The target is a cupin domain-containing protein from an uncultured Desulfovibrio species: MHEKCLFAGLWSDIPAQPASIRSLLVRGETKVHELPDIPTSDQLVTRYGLQPHPEGGFYRRIWCSSGRIAAQALPACYHGERPWSTSILFLLRAGECSRLHRLHSDEIWHFLLGGPLRLAVIHPDGSGEDCLLGQDLLAGQELVHVVSGGCWFGAMPCPGTTYALVGCTVAPGFDFADFELAPNAAGIRHSLPRCDAAASRILDDFFPLSCAAGA

The starting design is a 65-residue minibinder: SYTDREIARLLAFAIREALDENDRENGNDGRPPTPATPESIRALTPRARALLERYLAILRRRVAQ

Structure prediction before any mutation:
């Protein structure tokens, strides 16, 4: 028989709602499921053992594949083997930023909790791009964004945001040797054939005194 | 071009990356990360120590730029 029958069986076999929920509906009482209290950033740091990141914010590695990609199967710029993938939890609080940095690998950003986060990207051709990670999809915020390898990128909470918590997955997996933190805007401009207006605006925003406050 | 504070954070990051590899080798994945102390750094596996030495060489070159 076809897989349709198995999936139909799975759907029809979903257990009935707990008796207390069904009882509420029958009595004509409808309660909206209460949302849980939102944790503070300090509670998140404690809960997940987050540590300061050199780019800014707080992080903890939550995954590193045991599998390795052999050096000869990678572009020469890697200069060695890499895990298949690595993932971190990454927290940015109001006034903090992820400073502009670059990797060889792709990095996938997953919005998890908090308020909206600006993710800024400068592509190798010098074009700039911004996106907003967050839960307000009707306002055009995104849950997931991919930064391709070779891009300069950084992030900061939007004005009025207390914090943002994201998941960041790197594939091929992260290695310190690949991590390039930009000390200043001039180094980034030198690495590019040009900077368009958006890229220039990103550089201005990420190299003011406000982003230097990763204290 | 890096400030002293940036260098300190990059150094701490390099140490953290080596300790995470050490924890993985010892089967300590998914547990609280080993704290960075003189004792834990002294106890690095040969592989994790080699990674740390490589990372410090990279950092040294970047600071010299």
């Amino acid at each position: 028989m076809h897989e349709k029958c198995l999936f139909a069986g799975l759907w029809s076999d979903i257990p009935a709602q707990p008796a207390s929920i069904r009882s509420l509906l029958v009595r004509g009482e409808t309660k909206v499921h209460e949302l849980p209290d939102i944790p503070t950033s300090d509670q998140l740091v404690t809960r997940y053992g987050l540590q300061p990141h050199p780019e800014g914010g707080f992080y903890r590695r939550i995954w590193c594949s045991s599998g390795r990609i052999a050096a000869q199967a990678l572009p020469a710029c890697y200069h060695g083997e890499r895990p298949w993938s690595t993932s971190i939890l990454f927290l940015l609080r109001a006034g903090e930023c992820s400073r502009l940095h670059r990797l060889h690998s792709d990095e996938i950003w997953h919005f998890l909790l908090g308020g909206p986060l600006r993710l800024a990207v400068i592509h190798p051709d010098g074009s700039g791009e911004d996106c907003l990670l967050g839960q307000d999809l009707l306002a055009g915020q995104e849950l997931v964004h991919v930064v391709s390898g070779g891009c300069w990128f950084g992030a900061m909470p939007c004005p009025g945001t207390t914090y943002a918590l994201v998941g960041c997955t790197v594939a091929p997996g992260f290695d310190f040797a690949d991590f390039e933190l930009a000390p200043n805007a001039a180094g980034i401009r030198h690495s590019l054939p040009r900077c368009d207006a958006a890229a220039s605006r990103i550089l201005d925003d990420f190299f003011p005194l406000s982003c230097a406050a990763g204290a | 071009s890096y400030t002293d504070r940036e260098i300190a954070r990059l150094l701490a990051f390099a140490i953290r990356e080596a300790l995470d590899e050490n924890d993985r080798e010892n089967g300590n994945d998914g547990r609280p990360p080993t704290p960075a102390t003189p004792e834990s750094i002294r106890a690095l596996t040969p592989r994790a120590r080699a990674l740390l030495e490589r990372y410090l060489a990279i950092l040294r070159r970047r600071v010299a730029q």

The site on the target combines a hydrophobic patch (Pro54, Tyr59, Phe174, Phe176, Phe179 and Leu181) with charged residues, including Arg60, Arg61, Arg68, Arg99 and Asp175. The binder meets it mainly through its first and third helices.

All structures and outcomes here are computed, and none has been tested by experiment. Every swap is made in the binder, and each design is compared with its parent, the best design so far.

## Positions 31 and 55

Do Arg31 to Glu and Tyr55 to Asn weaken the interaction? No, it is predicted to tighten, and this design becomes the parent.

Loop residue Arg31 only grazes target Arg60, whereas Glu31 hydrogen-bonds to it through the binder's backbone. In helix 3, Asn55 gives up the tyrosine's hydrogen bond to target Asp175 but keeps touching target Phe176, which binder Ile58 now reaches too. Removing a positive charge near an arginine may help, though neither swap is tested alone.

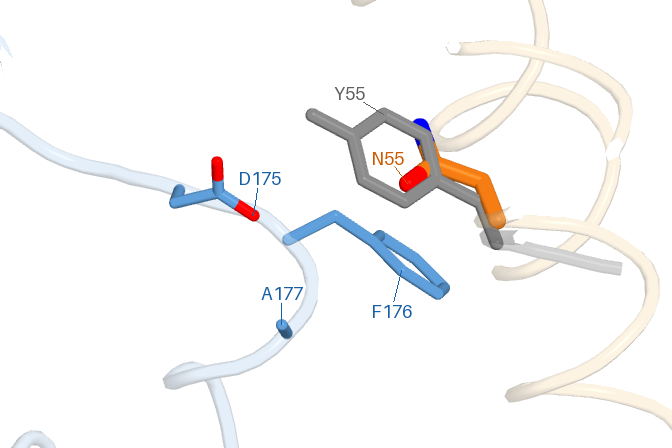
Tyr55 to Asn beside target Asp175, Phe176 and Ala177, with the old side chain gray, the new one orange and target residues blue. These views use one predicted model apiece and draw its polar contacts as dashes; the description keeps to bonds found in a majority of the models.

## Positions 10 and 58

What follows from Leu10 to Pro and Ile58 to Val? Decline, and the predicted drop is steep.

In the parent, Leu10 rests against target Pro54 and Phe179, and Ile58 against target Phe176 and Ala177. The variant cannot be placed reliably on the target. Proline lacks the backbone NH that a helix needs, so it may disrupt helix 1, while valine shortens another hydrophobic contact.

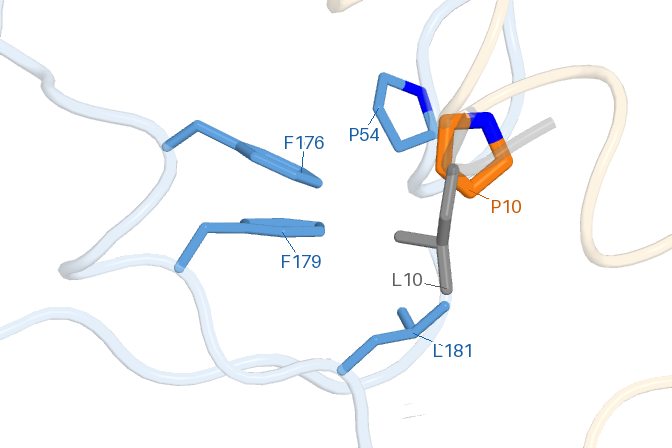
Leu10 to Pro near target Pro54, Phe176, Phe179 and Leu181.

## Positions 6 and 14

How is binding affected by Glu6 to Gln and Ala14 to Leu? Hardly at all in the prediction, so the parent stays.

Neutral Gln6 loses the salt bridge to target Arg99. Leu14 touches target Phe176, as alanine already does, while binder Phe13 loses target Phe179. Either these helix 1 changes matter little or their effects cancel.

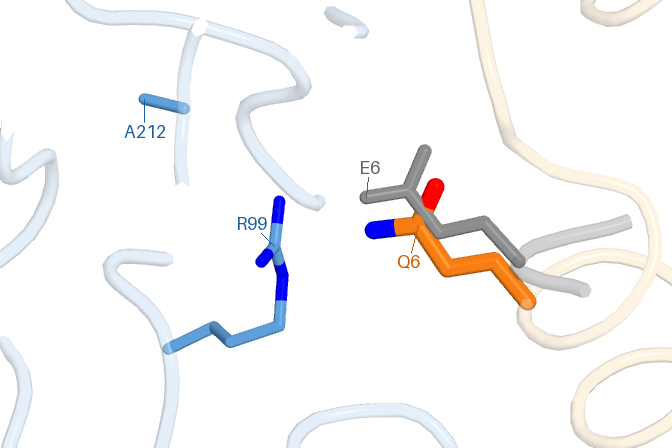
Glu6 to Gln near target Arg99 and Ala212.

## Positions 6, 15 and 29

What consequence do Glu6 to Asp, Ile15 to Val and Asp29 to Gln have? Predicted binding becomes stronger, and all three swaps carry forward.

The shorter Asp6 keeps the salt bridge to target Arg99. Position 15 has no lasting target contact with either side chain, and loop residue 29 shifts from brushing target Arg61 and Cys64 to brushing Arg60, Trp63 and Cys64. These small changes do not explain the gain.

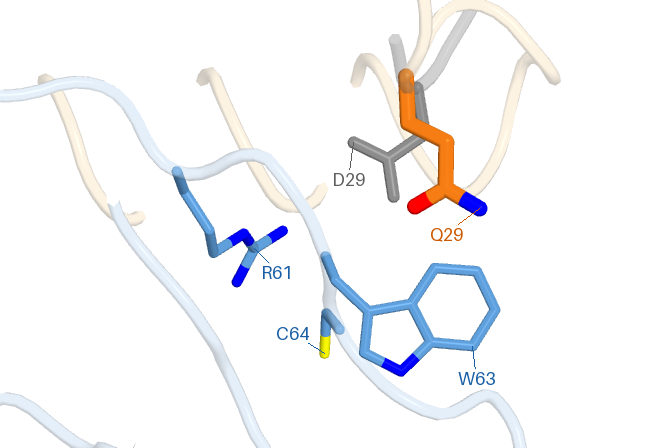
Asp29 to Gln near target Arg61, Trp63 and Cys64.

## Positions 10 and 24

What happens if we go with Leu10 to Arg and Arg24 to Ala? Modelled binding gets much weaker, and the parent stands.

Arg10 leaves target Pro54 and Phe179 for Leu181 and brings its charge close to target Arg99. Binder Tyr2 loses its hold on target Leu181 and Pro183. Ala24 escapes the nearby target arginines but gives up target Cys64. Putting a charge into a hydrophobic contact is the likelier problem.

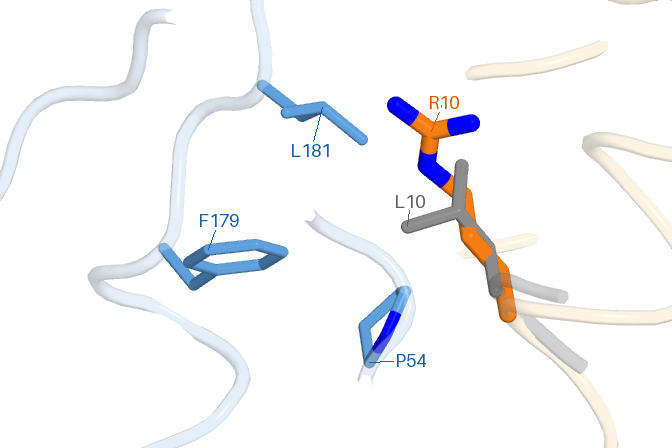
Leu10 to Arg near target Pro54, Phe179 and Leu181.

## Positions 2, 3 and 5

Do Tyr2 to Val, Thr3 to Ile and Arg5 to Gln make a better or a worse binder? A worse one, by prediction, so they are dropped.

Near the binder's N-terminus, Tyr2 lies against target Leu181 and Pro183 and hydrogen-bonds to the Leu181 backbone. None of the replacements keeps a stable target contact. Since Thr3 and Arg5 only skim the target's C-terminal tail, the tyrosine is probably the main loss.

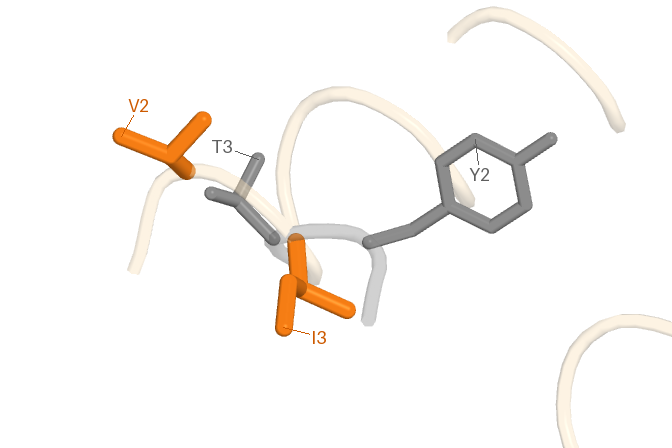
Tyr2 to Val and Thr3 to Ile, with the old binder overlaid on the new pose and no target residue close enough to draw.

## Positions 2, 47 and 59

Do Tyr2 to Ala, Arg47 to Met and Leu59 to Phe weaken the interaction? Yes, it is predicted to weaken, and the parent remains.

Ala2 loses the tyrosine's contacts with target Leu181 and Pro183. In helix 3, Met47 sheds both a salt bridge to target Glu81 and a like-charge approach to target Arg68, while Phe59, like leucine, scarcely reaches target Phe176. Losing Tyr2 is again a plausible cause.

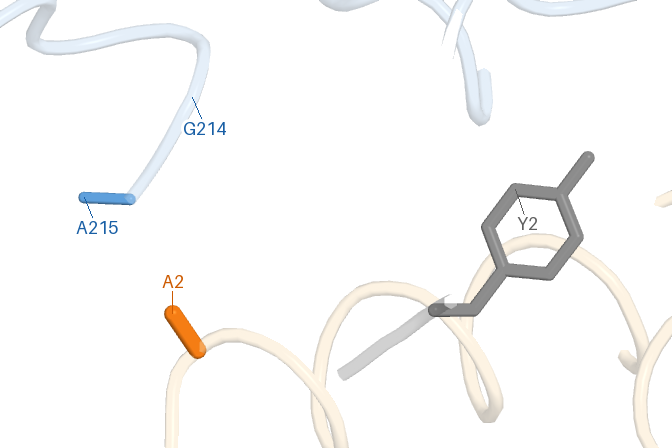
Tyr2 to Ala near target Gly214 and Ala215, with the old binder overlaid on the new pose.

## Positions 9 and 32

Which word sums up Arg9 to Ala and Pro32 to Met? Improvement is the prediction, making this design the parent.

Ala9 keeps helix 1 against target Pro54 without placing a positive charge beside target Arg99. In the loop, Pro32 only grazes target Arg60, whereas the longer, flexible Met32 settles against target Tyr48 and Gly49. Less repulsion, added packing or both could account for the gain.

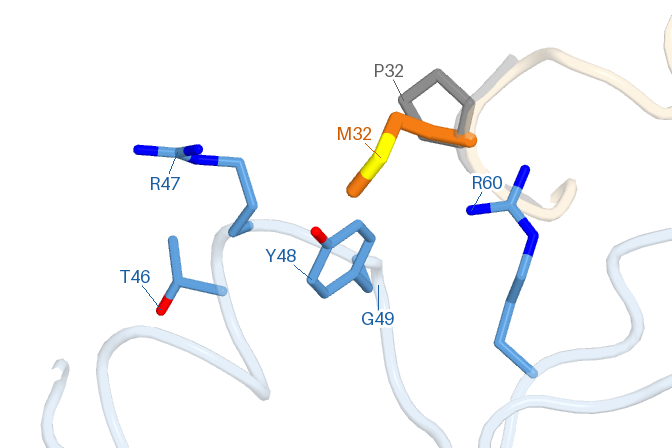
Pro32 to Met near target Thr46, Arg47, Tyr48, Gly49 and Arg60.

## Positions 10 and 55

How is binding affected by Leu10 to Val and Asn55 to Met? Very negatively in the model, so neither swap is kept.

Val10 touches target Phe176 instead of Pro54 and Phe179, while Met55 retains asparagine's contact with Phe176. Along helix 1, binder Phe13 loses target His53 and binder Glu17 loses target Phe174. Valine is hydrophobic, but its shorter, branched shape may seat the helix differently.

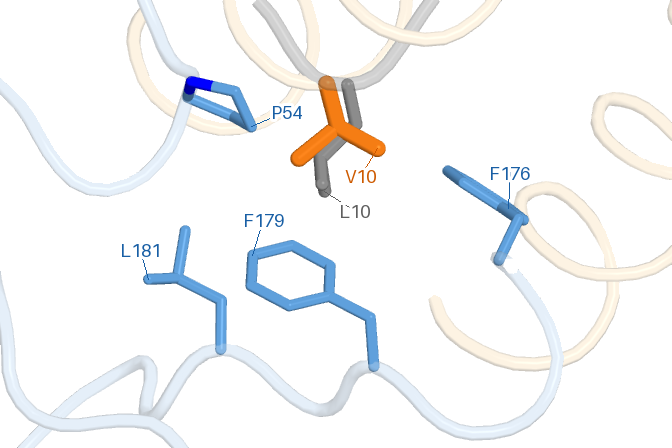
Leu10 to Val near target Pro54, Phe176, Phe179 and Leu181.

## Positions 13, 33 and 54

What do Phe13 to Arg, Pro33 to Glu and Arg54 to Trp mean for binding? It is predicted to become far weaker, leaving the parent in place.

The model finds no dependable arrangement for this complex. In the parent, Phe13 nestles among target His53, Pro54, Tyr59, Phe174, Phe176 and Phe179, a largely aromatic setting that should suit a charge poorly. Pro33's packing on target Gly49 and Arg60 and Arg54's salt bridge to target Asp175 are also removed, so the blame may be shared.

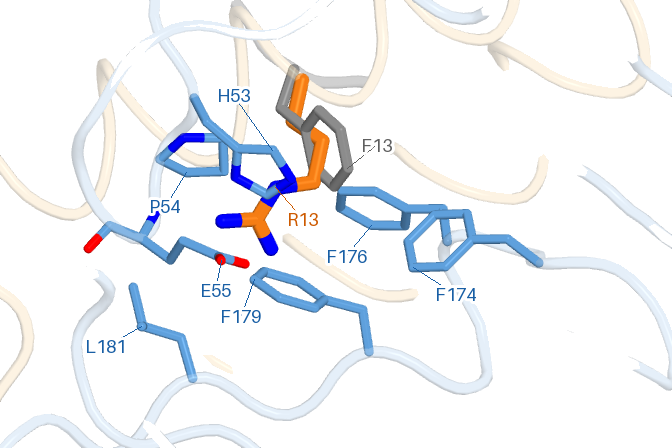
Phe13 to Arg overlaid on the parent's pose, among target His53, Pro54, Glu55, Phe174, Phe176, Phe179 and Leu181.

## Positions 16 and 51

What if we go with Arg16 to Trp and Leu51 to Arg? Computed binding gets weaker, and the parent holds.

Trp16 meets target Gln51 in place of Tyr59. Arg51, in helix 3, gains a salt bridge to target Asp175, but binder Glu17 moves near that same acid and loses target Tyr59 and Phe174. Binder Leu10 also leaves target Pro54. The new bridge apparently cannot make up for this rearrangement.

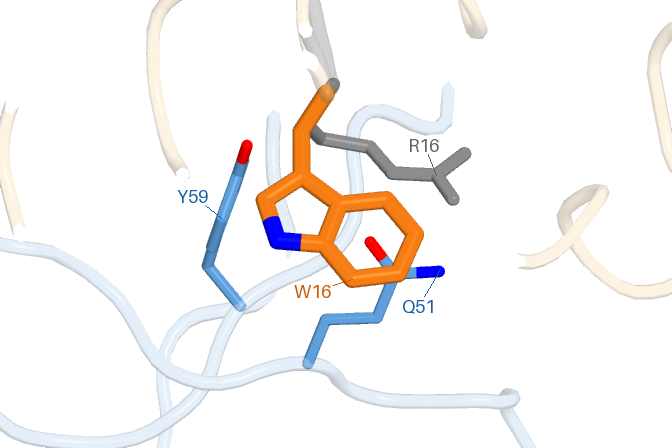
Arg16 to Trp near target Gln51 and Tyr59.

## Positions 10, 29 and 33

Is the binder better or worse with Leu10 to Val, Gln29 to Met and Pro33 to Asp? Much worse, as modelled, and the swaps are discarded.

Val10 again trades target Pro54 and Phe179 for Phe176. Met29 loses the packing on target Trp63 and the hydrogen bond to the Cys64 backbone that Gln29 makes in this parent, and Asp33 leaves target Gly49 and Arg60. Seeing the same valine shift with different partners strengthens the suspicion that leucine's shape matters.

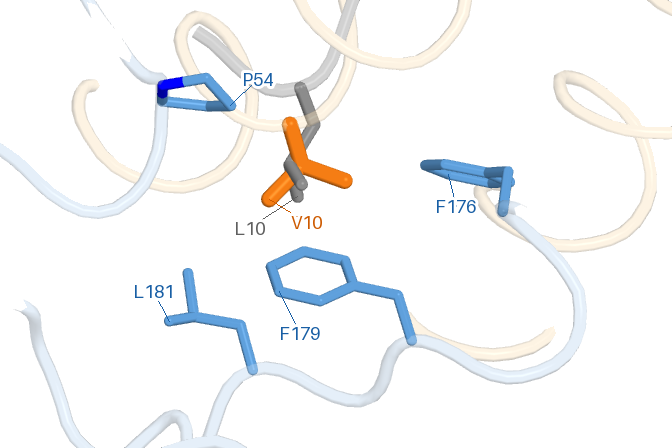
Leu10 to Val beside target Pro54, Phe176, Phe179 and Leu181.

## Positions 2 and 13

Do Tyr2 to Phe and Phe13 to Asp weaken the interaction? Yes, severely in the prediction, so the parent stays.

No credible bound position emerges. Phe2 keeps a ring but lacks tyrosine's hydroxyl, a modest change beside putting a small acid into the target's aromatic cluster. As with Arg13, the cost of burying a charge there is a likely explanation.

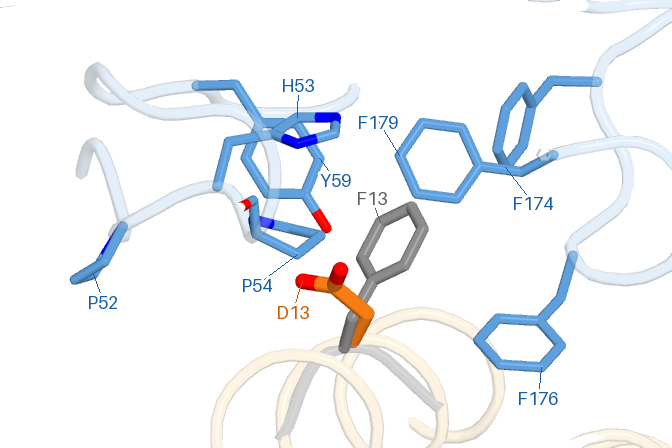
Phe13 to Asp overlaid on the parent's pose, among target Pro52, His53, Pro54, Tyr59, Phe174, Phe176 and Phe179.

## Positions 21 and 47

What effect do Glu21 to Asp and Arg47 to Tyr have? None, essentially, is predicted, and the parent is retained.

The acid at binder position 21 switches its salt bridge from target Arg68 to Arg61. Tyr47 only skims target Arg68 and Glu81, giving up a repulsion and an attraction together, which may roughly balance.

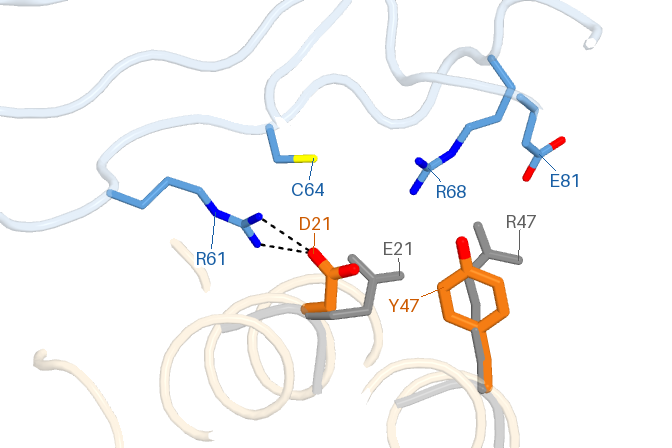
Glu21 to Asp and Arg47 to Tyr near target Arg61, Cys64, Arg68 and Glu81.

## Positions 16 and 47

How is binding affected by Arg16 to Tyr and Arg47 to Tyr? Negatively, according to the model, so neither carries forward.

Tyr16 keeps target Tyr59 and adds Gln51, while Tyr47 again loses the bridge to target Glu81. Because Tyr47 is tolerated alongside Asp21, suspicion falls on the ring at position 16, although its contacts do not show why.

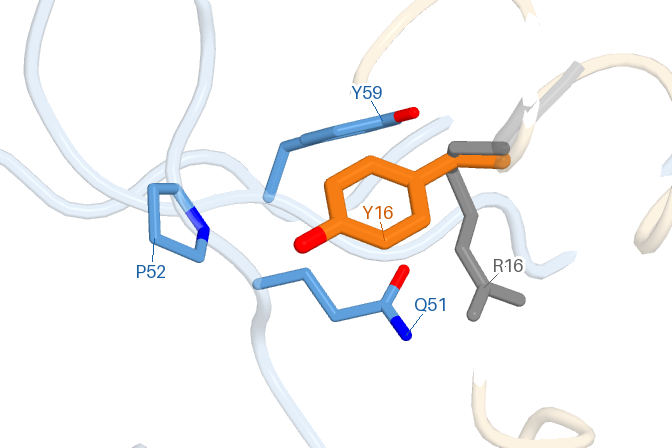
Arg16 to Tyr near target Gln51, Pro52 and Tyr59.

## Positions 9, 21 and 59

What consequence do Ala9 to Met, Glu21 to Gln and Leu59 to Tyr have? Predicted binding becomes weaker, and the parent is unchanged.

Met9 adds target Pro52 to its Pro54 contact, and binder Tyr59 reaches target Phe176. However, Gln21 loses the bridge to target Arg68, and binder Arg16 and Glu17 both let go of target Tyr59. These losses may outweigh the added packing.

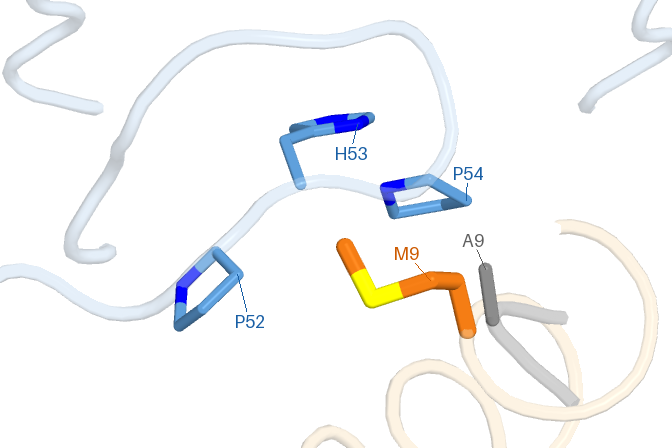
Ala9 to Met near target Pro52, His53 and Pro54.

## Positions 30 and 62

What happens with Gly30 to Arg and Arg62 to Asn? Predicted binding is roughly unchanged, so the parent stays.

Arg30 only brushes target Arg60 and Trp63 from the loop. In helix 3, the shorter Asn62 loses arginine's hydrogen bonds to the backbone of target Ala177 and Phe179. Those bonds appear dispensable here, perhaps because they compete with water.

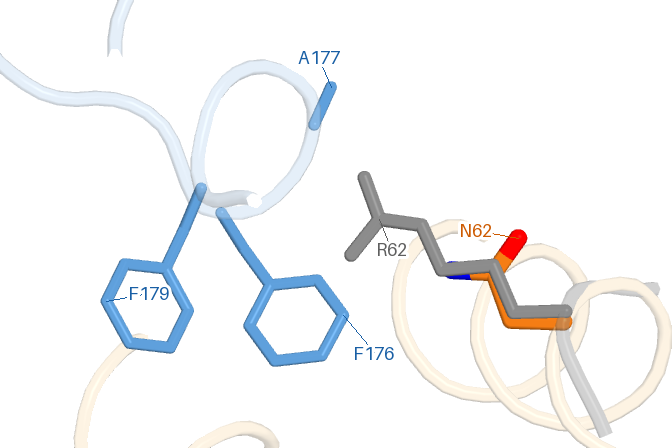
Arg62 to Asn near target Phe176, Ala177 and Phe179.

## Positions 14 and 20

Do Ala14 to Gly and Asp20 to Tyr give a better or a worse binder? Neither, as the prediction stays comparable, and the parent is kept.

Gly14 loses most of its contact with target Phe176. Tyr20 spreads along target Tyr59, Arg60 and Arg61, adding a hydrogen bond to the Arg61 backbone. That gain may be offset by the lost methyl group and glycine's poor helix preference.

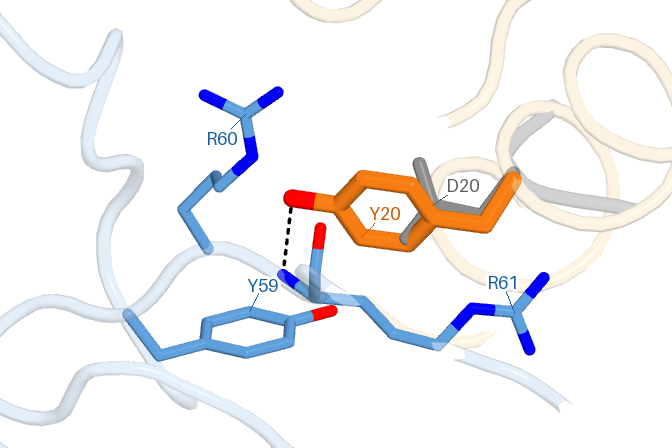
Asp20 to Tyr near target Tyr59, Arg60 and Arg61.

## What the predictions favor

The best design carries Glu6 to Asp, Arg9 to Ala, Ile15 to Val, Asp29 to Gln, Arg31 to Glu, Pro32 to Met and Tyr55 to Asn. It is predicted to bind far better than the starting design, with a confidently modelled interface.

Its sequence is: SYTDRDIAALLAFAVREALDENDRENGNQGEMPTPATPESIRALTPRARALLERNLAILRRRVAQ

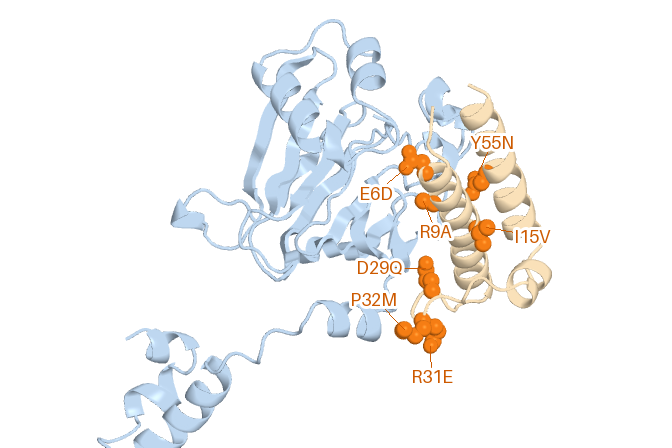
The final complex, with the target pale blue, the binder pale orange and side chains that differ from the start as orange spheres.

Because swaps always come in groups, each position's role is an inference. The predictions favor a hydrophobic center on binder helix 1, with Phe13 in the target's aromatic cluster and Leu10 against target Pro54 and Phe179. Binder Tyr2 extends the interface to target Leu181 and Pro183, and every design replacing it falls behind.

Around that center, the favored binder has a small residue at 9, acids at 6 and 21 facing target arginines, and Arg16 and Glu17 against target Tyr59. Its loop offers Gln29 to target Trp63 and Cys64, Glu31 to Arg60 and Met32 to Tyr48, while its Asn55 and Ile58 cover target Phe176. Binder positions 14, 20, 30, 47 and 62 appear more forgiving.

The predictions argue against charges at binder positions 10 and 13, proline or valine at 10, aromatic rings at 16, and positive charge close to target Arg99. Extra peripheral contacts seem to offer little when they unseat helix 1.